Biochemist: The target is coenzyme PQQ synthesis protein D (PqqD) from Cyclobacterium.

Target sequence: MSSKQISRSDSYVFNEIEGDIVMMDVSNGSYATLNETGKSIWLLLENPKTISEITEALLAEYEVSKEQCEKTVNEFLKKMAEANAIVIK

Starting nanobody: QVQLVESGGGLVQAGGSLRLSCAASGSISSKYTMGWYRQAPGKQRELVAAISSGGRINYADSVKGRFTISRDNAKNTVYLQMNSLKPGDTAVYYCNLEFKSPHYSIGYWGQGTQVTVSS

This is the structural model for those sequences.
Amino acid sequence: MSSKQISRSDSYVFNEIEGDIVMMDVSNGSYATLNETGKSIWLLLENPKTISEITEALLAEYEVSKEQCEKTVNEFLKKMAEANAIVIK
Amino acid sequence: QVQLVESGGGLVQAGGSLRLSCAASGSISSKYTMGWYRQAPGKQRELVAAISSGGRINYADSVKGRFTISRDNAKNTVYLQMNSLKPGDTAVYYCNLEFKSPHYSIGYWGQGTQVTVSS
């Protein structure tokens, strides 16, 4: 999993509103609001990243254990993939 | 990819009953809150009923005692049993799934199913 690249899909439009990222896929009715770690991950994906790169960037920014950080990243990426907001290669 | 499929809408006389179903396709966690919203022409979309992953239920005051929400987690399906229907219940009914955490929320809307209650 650490060698796979994560990138944004083209399915969503998004904007920053009052500090949060608000996203919508108008074709299928999916939507998301990202703040805190979710926003940080999305911003990191302006360019494709591996899970290791995402995790290391978050550990440098937040005071959390590596285990908790990995759990949060994996859960977030799973949900975003289910919503077709990211692509995992 | 998650898709919501609503069914069970239609035309019914006042006092009648309808049962709405909404099945979520794709791989989805049972941790979503499932719900029904409705929108009549020229009005804002309003909550009708919601049921959390833990089974907590919330109803709009206008439907309490007449509508019953339930869910089947094995089938990723939410139901709305609508009894004692009134003309004021006429609206497009939308299925909704939503997950919230401290870091993000994500949700899905169905395309809607028409319910028309005639007097």

Structural biologist: Every structure here is predicted, and every verdict on binding is computed from those models rather than measured.

Biochemist: Numbering sequentially along each chain, the first trial is Phe99→Leu in the nanobody's CDR3. What happens?

Structural biologist: Predicted affinity falls sharply. Leucine still rests against target Lys79, as phenylalanine does, but binder Tyr32 loses its contact with that lysine and binder Ile106 leaves target Ala32. The larger, flat ring may help keep its neighbours in place.

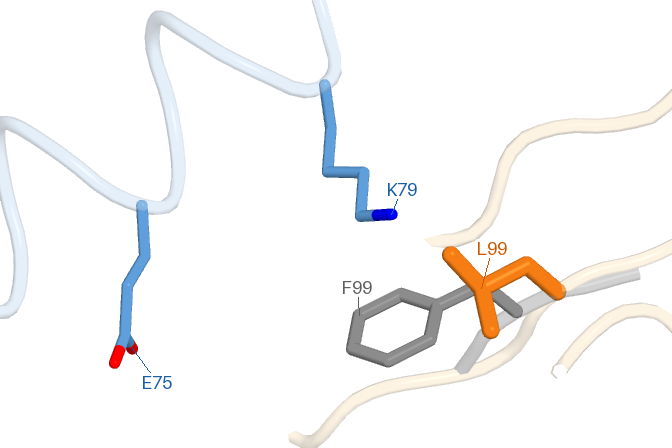
Phe99→Leu, with the old side chain in gray, the new one in orange, and target Glu75 and Lys79 in blue. These views use one predicted model apiece and draw its polar contacts as dashes; the text follows the consensus of the predictions, so the two can differ.

Biochemist: What about Gly107→Ser, further along CDR3?

Structural biologist: The modelled interface deteriorates. Glycine makes a backbone hydrogen bond to Tyr31, in a target strand, whereas serine pairs with target Thr33 in a shifted pose. The binder's N-terminus gains contacts, but its Asn96 and Glu98 lose their bonds to target Tyr31, and its His103 loses one to target Asn35. A side chain here may fit the original pairing poorly.

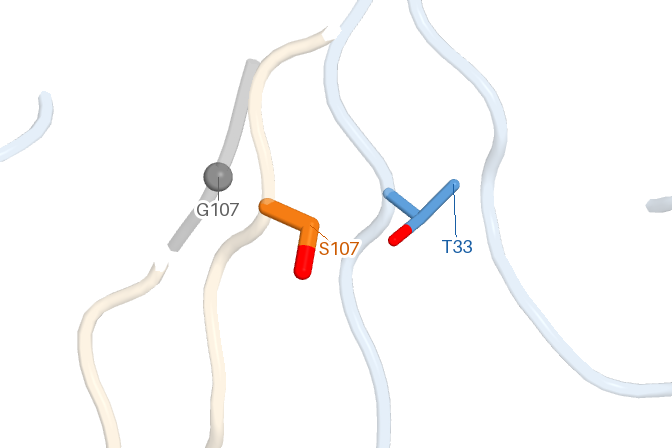
Gly107→Ser beside target Thr33, with the old binder laid onto the new pose.

Biochemist: And Phe99→Arg/Pro102→Leu, both in CDR3?

Structural biologist: That is expected to be a much weaker binder. In the baseline, Phe99 lies against target Lys79 and Pro102 grazes target Asn35 and Glu36; the variant cannot be placed reliably. Arginine might repel the lysine, and losing proline might loosen the loop, but the effects cannot be separated.

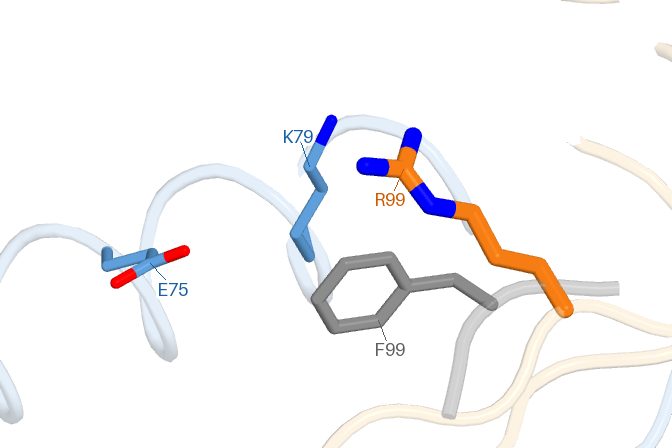
Phe99→Arg with target Glu75 and Lys79.

Biochemist: How does Tyr32→Trp/Leu97→Asn fare, spanning CDR1 and CDR3?

Structural biologist: Predicted affinity falls. Binder Tyr32 leans on target Lys79 and Leu97 just reaches target Tyr31, while neither replacement holds a consistent contact. Binder Ile106 also leaves target Ala32, and framework Trp109 loses its backbone bond to target Gly29. Either substitution could be responsible.

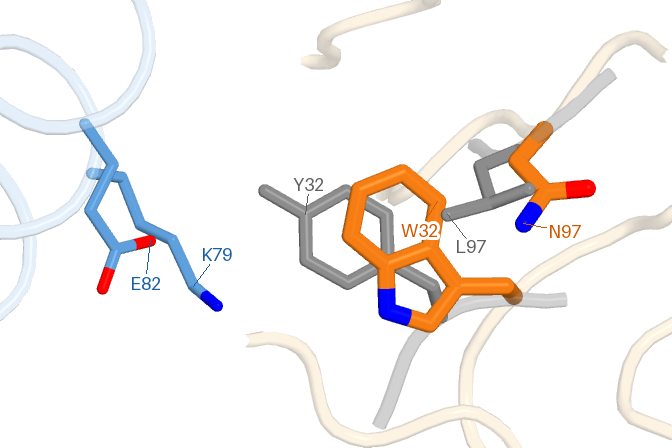
Tyr32→Trp/Leu97→Asn with target Lys79 and Glu82.

Biochemist: What does Tyr104→Val do in CDR3?

Structural biologist: The modelled interface deteriorates badly. Tyrosine spans Leu34 in the target's strand and Phe76 and Lys79 in its helix. Valine keeps the hydrophobic partners but misses the lysine, and binder Tyr32, Glu98 and Ile106 lose contacts too. This site seems to need a side chain long enough to bridge strand and helix fully.

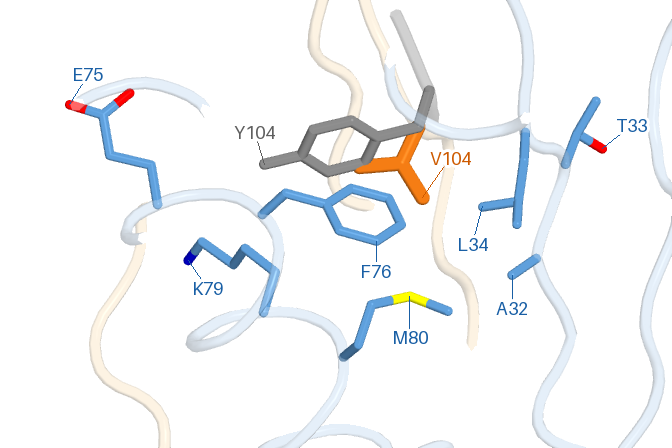
Tyr104→Val among target residues including Leu34, Phe76 and Lys79.

Biochemist: And Tyr32→Ser alone, in CDR1?

Structural biologist: It is expected to be a weaker binder. Serine gives up the contact with target Lys79, and again binder Ile106 and Trp109 lose their links to target Ala32 and Gly29. Since the tryptophan variant shows the same losses, tyrosine's particular fit may matter more than bulk.

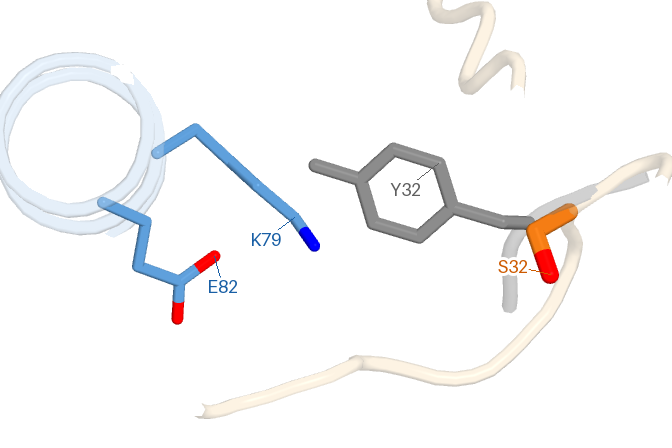
Tyr32→Ser with target Lys79 and Glu82.

Biochemist: Back in CDR3, what comes of Ser105→Gly?

Structural biologist: A steep fall in predicted affinity. Serine pairs through its backbone with target Thr33, but the variant has no dependable binding arrangement. Glycine could make the same bond in principle, so its flexibility may be unsettling the extended shape that pairing requires.

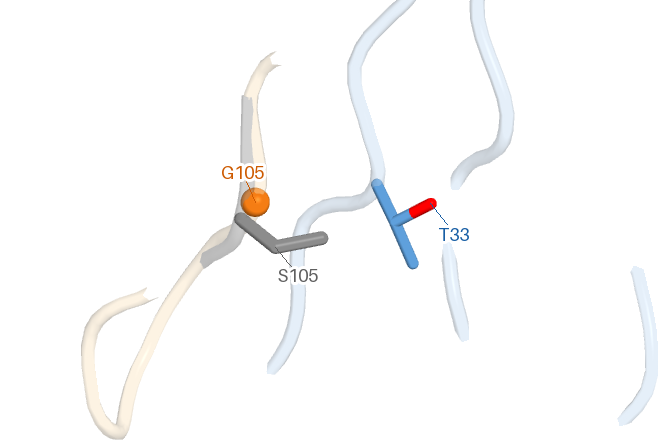
Ser105→Gly with target Thr33.

Biochemist: What about the adjacent pair, Ile106→Trp/Gly107→Asp?

Structural biologist: Predicted affinity falls a long way, and no trustworthy pose emerges. In the baseline, Ile106 nestles among target Ala32, Lys79 and Ala83, while Gly107 bonds to target Tyr31. Tryptophan may overfill that space, or aspartate may bring unwelcome bulk and charge to the paired backbones.

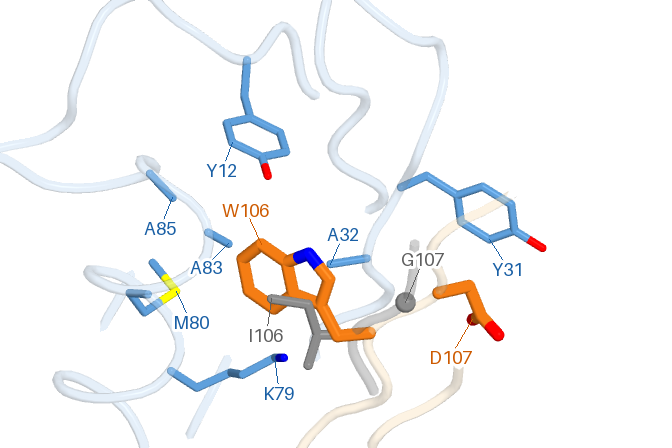
Ile106→Trp/Gly107→Asp among target residues including Tyr31, Ala32, Lys79 and Ala83.

Biochemist: And Leu97→Phe/His103→Gly, also in CDR3?

Structural biologist: The modelled interface improves, and both substitutions enter the baseline. Phe97 has no consistent target contact, where leucine brushes target Tyr31. Gly103 gives up histidine's packing against target Thr37 and Thr72, keeps the backbone bond to Asn35 and adds one to Gly38. Glycine may let the loop approach the start of that target helix more closely, though neither substitution can take the credit alone.

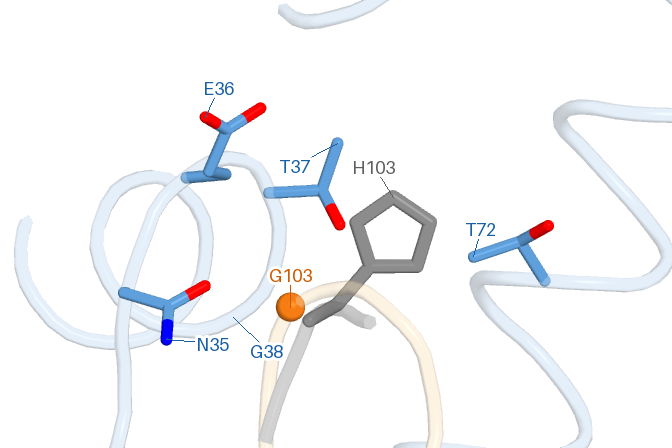
His103→Gly with target Asn35, Glu36, Thr37, Gly38 and Thr72.

Biochemist: How does that baseline respond to Glu98→Lys in CDR3?

Structural biologist: The result is expected to be a far weaker binder. Glutamate both hydrogen-bonds to target Tyr31 and lies against it, whereas lysine hardly meets it. Binder Tyr32 also loses target Lys79. A carboxylate can accept a bond from a tyrosine hydroxyl and a charged lysine cannot, which plausibly explains the loss.

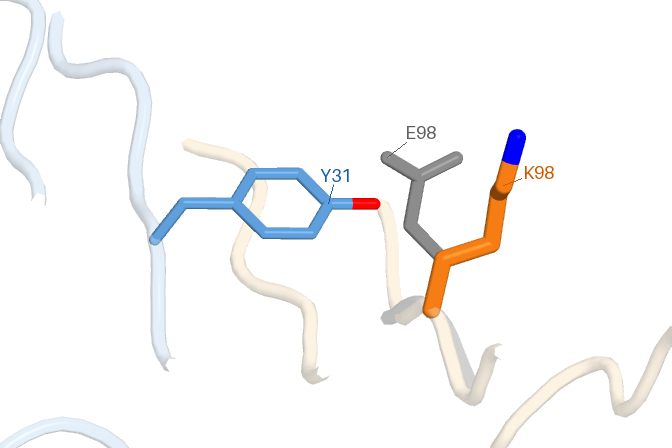
Glu98→Lys beside target Tyr31.

Biochemist: What happens with Ser27→Asp/Tyr32→Arg in CDR1?

Structural biologist: Predicted affinity falls. Asp27 lacks serine's glancing contact with target Glu82, and Arg32 puts a positive charge near target Lys79 in place of tyrosine's packing. Binder Ile106 and Trp109 lose contacts as well. Repulsion may contribute, but the uncharged replacements suggest that losing tyrosine is costly in itself.

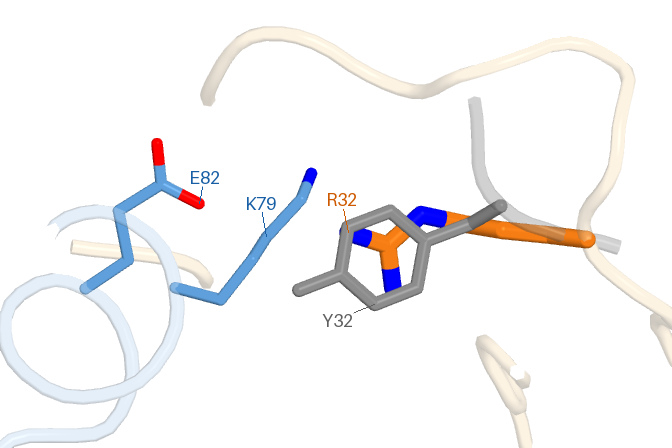
Tyr32→Arg with target Lys79 and Glu82.

Biochemist: And Tyr32→Asn/Ser105→Ala, across CDR1 and CDR3?

Structural biologist: Here the modelled interface deteriorates markedly. Ala105 preserves the backbone bond to target Thr33, but Asn32 does not hold target Lys79. Binder Ile106 leaves target Ala32 and Ala83, and Trp109 loses its bond to target Gly29. This resembles the other Tyr32 variants, so the contacts do not explain the larger drop.

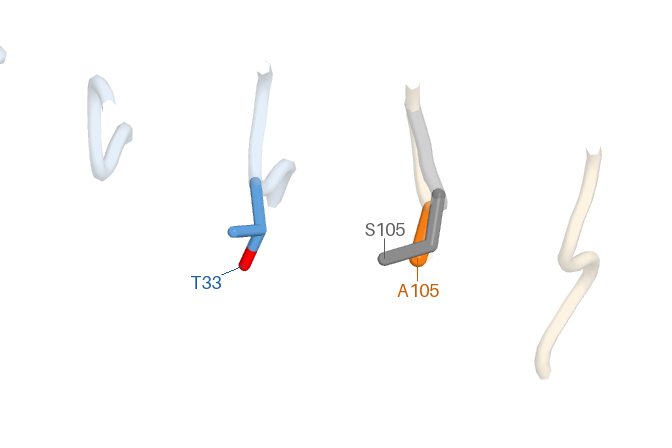
Ser105→Ala with target Thr33.

Biochemist: What does Ser105→Ile do by itself?

Structural biologist: Predicted affinity rises, and Ile105 joins the baseline. The backbone bond to target Thr33 remains, while binder Ile106 loses target Ala32 and Ala83, so added contacts are not the explanation. Beta-branched residues favor extended strands, and isoleucine may hold this segment ready for pairing. That would also fit the poor result with glycine.

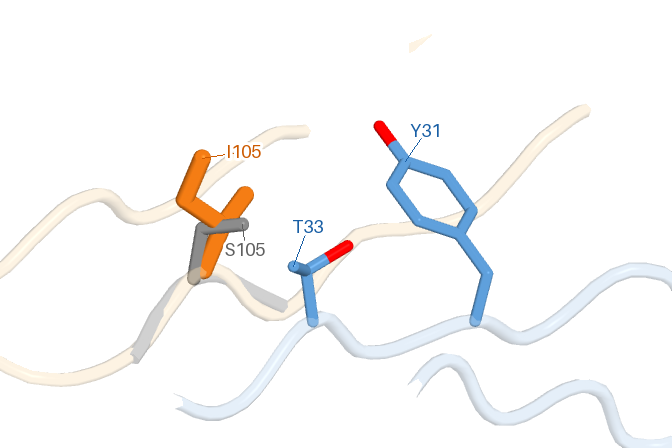
Ser105→Ile with target Tyr31 and Thr33.

Biochemist: How about Gly103→Val, in the same loop?

Structural biologist: A much weaker binder is expected. Valine retains glycine's backbone bond to target Asn35 and adds packing against target Glu36, so the contacts alone do not account for it. The loop may need a backbone shape or close approach that glycine allows and a branched side chain resists.

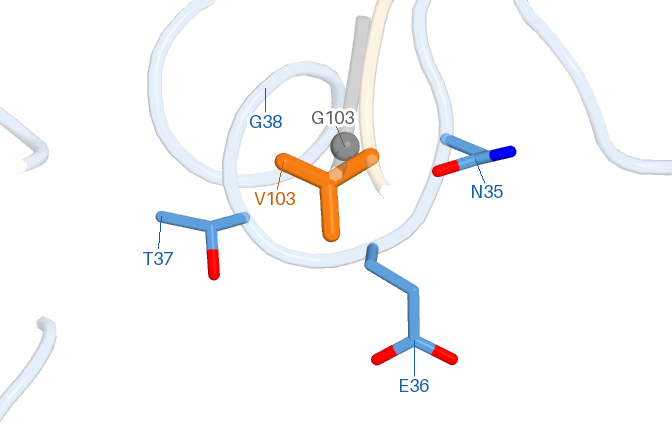
Gly103→Val with target Asn35, Glu36, Thr37 and Gly38.

Biochemist: And Lys31→Ile/Lys100→Leu, in CDR1 and CDR3?

Structural biologist: Predicted affinity falls heavily. Neither binder lysine has a persistent target contact, yet the variant cannot be positioned with confidence. Contacts offer no explanation; replacing charged residues with hydrophobic ones might alter how the loops fold.

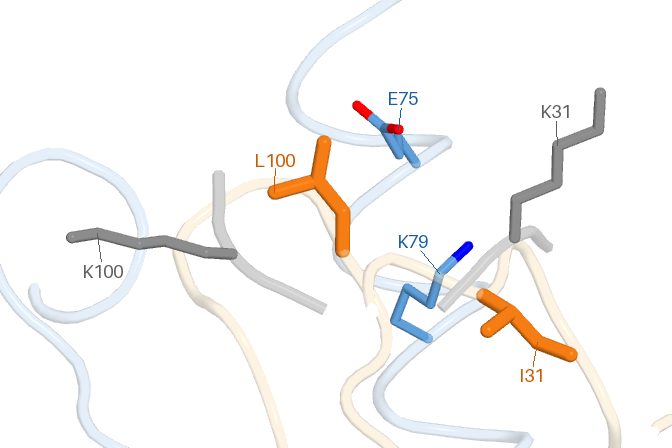
Lys31→Ile/Lys100→Leu with target Glu75 and Lys79, the variant laid onto the earlier design's pose.

Biochemist: What comes of Ile105→Tyr/Gly107→Val in CDR3?

Structural biologist: The modelled interface deteriorates severely. The backbone bonds to target Thr33 and Tyr31 survive, and both new side chains press against Tyr31. However, binder Asn96 and Glu98 lose their hydrogen bonds to it. Binder Tyr108 also leaves target Ser30, which gains a bond from Trp109. The added bulk may displace the target tyrosine's polar partners, though either substitution could be the cause.

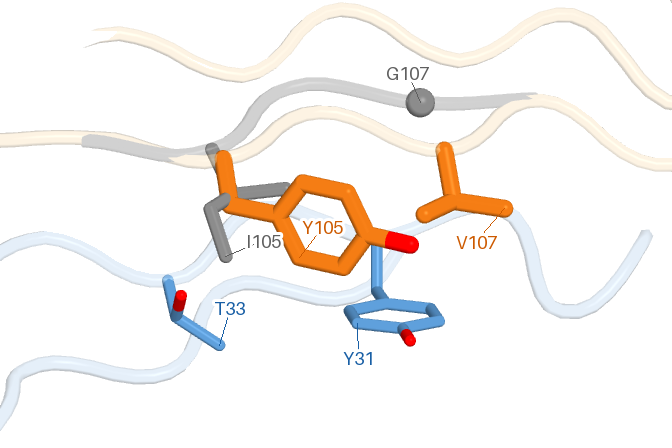
Ile105→Tyr/Gly107→Val with target Tyr31 and Thr33.

Biochemist: And Ser30→Gly, in the binder's CDR1?

Structural biologist: It is expected to be a stronger binder and becomes the baseline. Serine has no lasting target contact, and glycine only skims target Lys79, which seems too little to explain the gain. Glycine's backbone freedom may let CDR1 settle against the target helix.

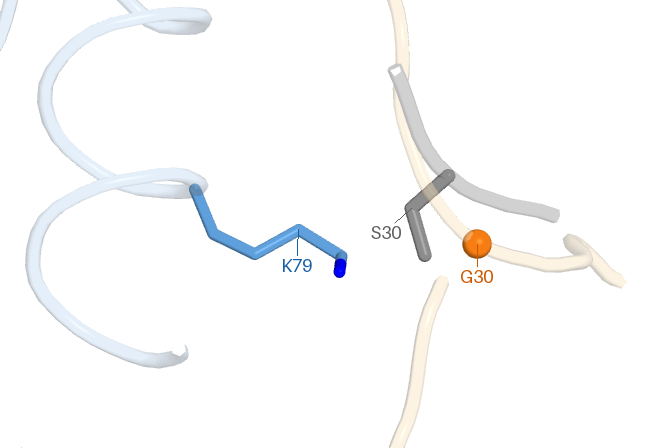
Binder Ser30→Gly with target Lys79.

Biochemist: Which design comes out best overall?

Structural biologist: The one carrying Ser30→Gly/Leu97→Phe/His103→Gly/Ser105→Ile. Its predicted affinity is far above the starting design's, and its interface is modelled with confidence.

Final nanobody: QVQLVESGGGLVQAGGSLRLSCAASGSISGKYTMGWYRQAPGKQRELVAAISSGGRINYADSVKGRFTISRDNAKNTVYLQMNSLKPGDTAVYYCNFEFKSPGYIIGYWGQGTQVTVSS

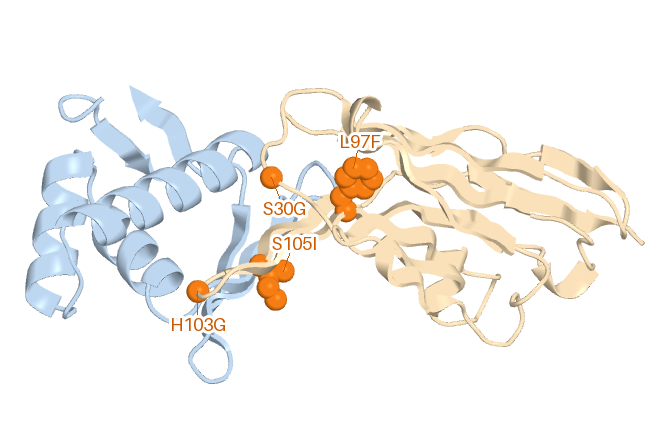
The whole final complex, with the target in pale blue, the binder in pale orange and the side chains that differ from the start as orange spheres.

Biochemist: So what does this target want from a binder?

Structural biologist: The predictions favor an extended CDR3 running along the target's strand, with binder Gly103, Ile105, Gly107 and framework Trp109 making backbone bonds to target Asn35, Thr33, Tyr31 and Gly29, respectively. They prefer glycine at 103 and 107, strand-forming isoleucine at 105, and the polar Asn96 and Glu98 as hydrogen-bond partners for target Tyr31.

Against the target helix, they favor aromatic Phe99 and Tyr104 and aliphatic Ile106, gathered around target Lys79, with Tyr108 on target Ser30 and Ala83. In CDR1 they prefer Gly30, whose neighbour Ser29 bonds to target Lys79 and Glu82 in the final model. They also favor keeping binder Tyr32, although it is not among the final design's main contacts.

The predictions argue against shrinking the aromatics at binder positions 99 and 104, reversing the charge at 98, placing valine at 103 or glycine at 105, adding a side chain at 107, or making Lys31 and Lys100 hydrophobic together.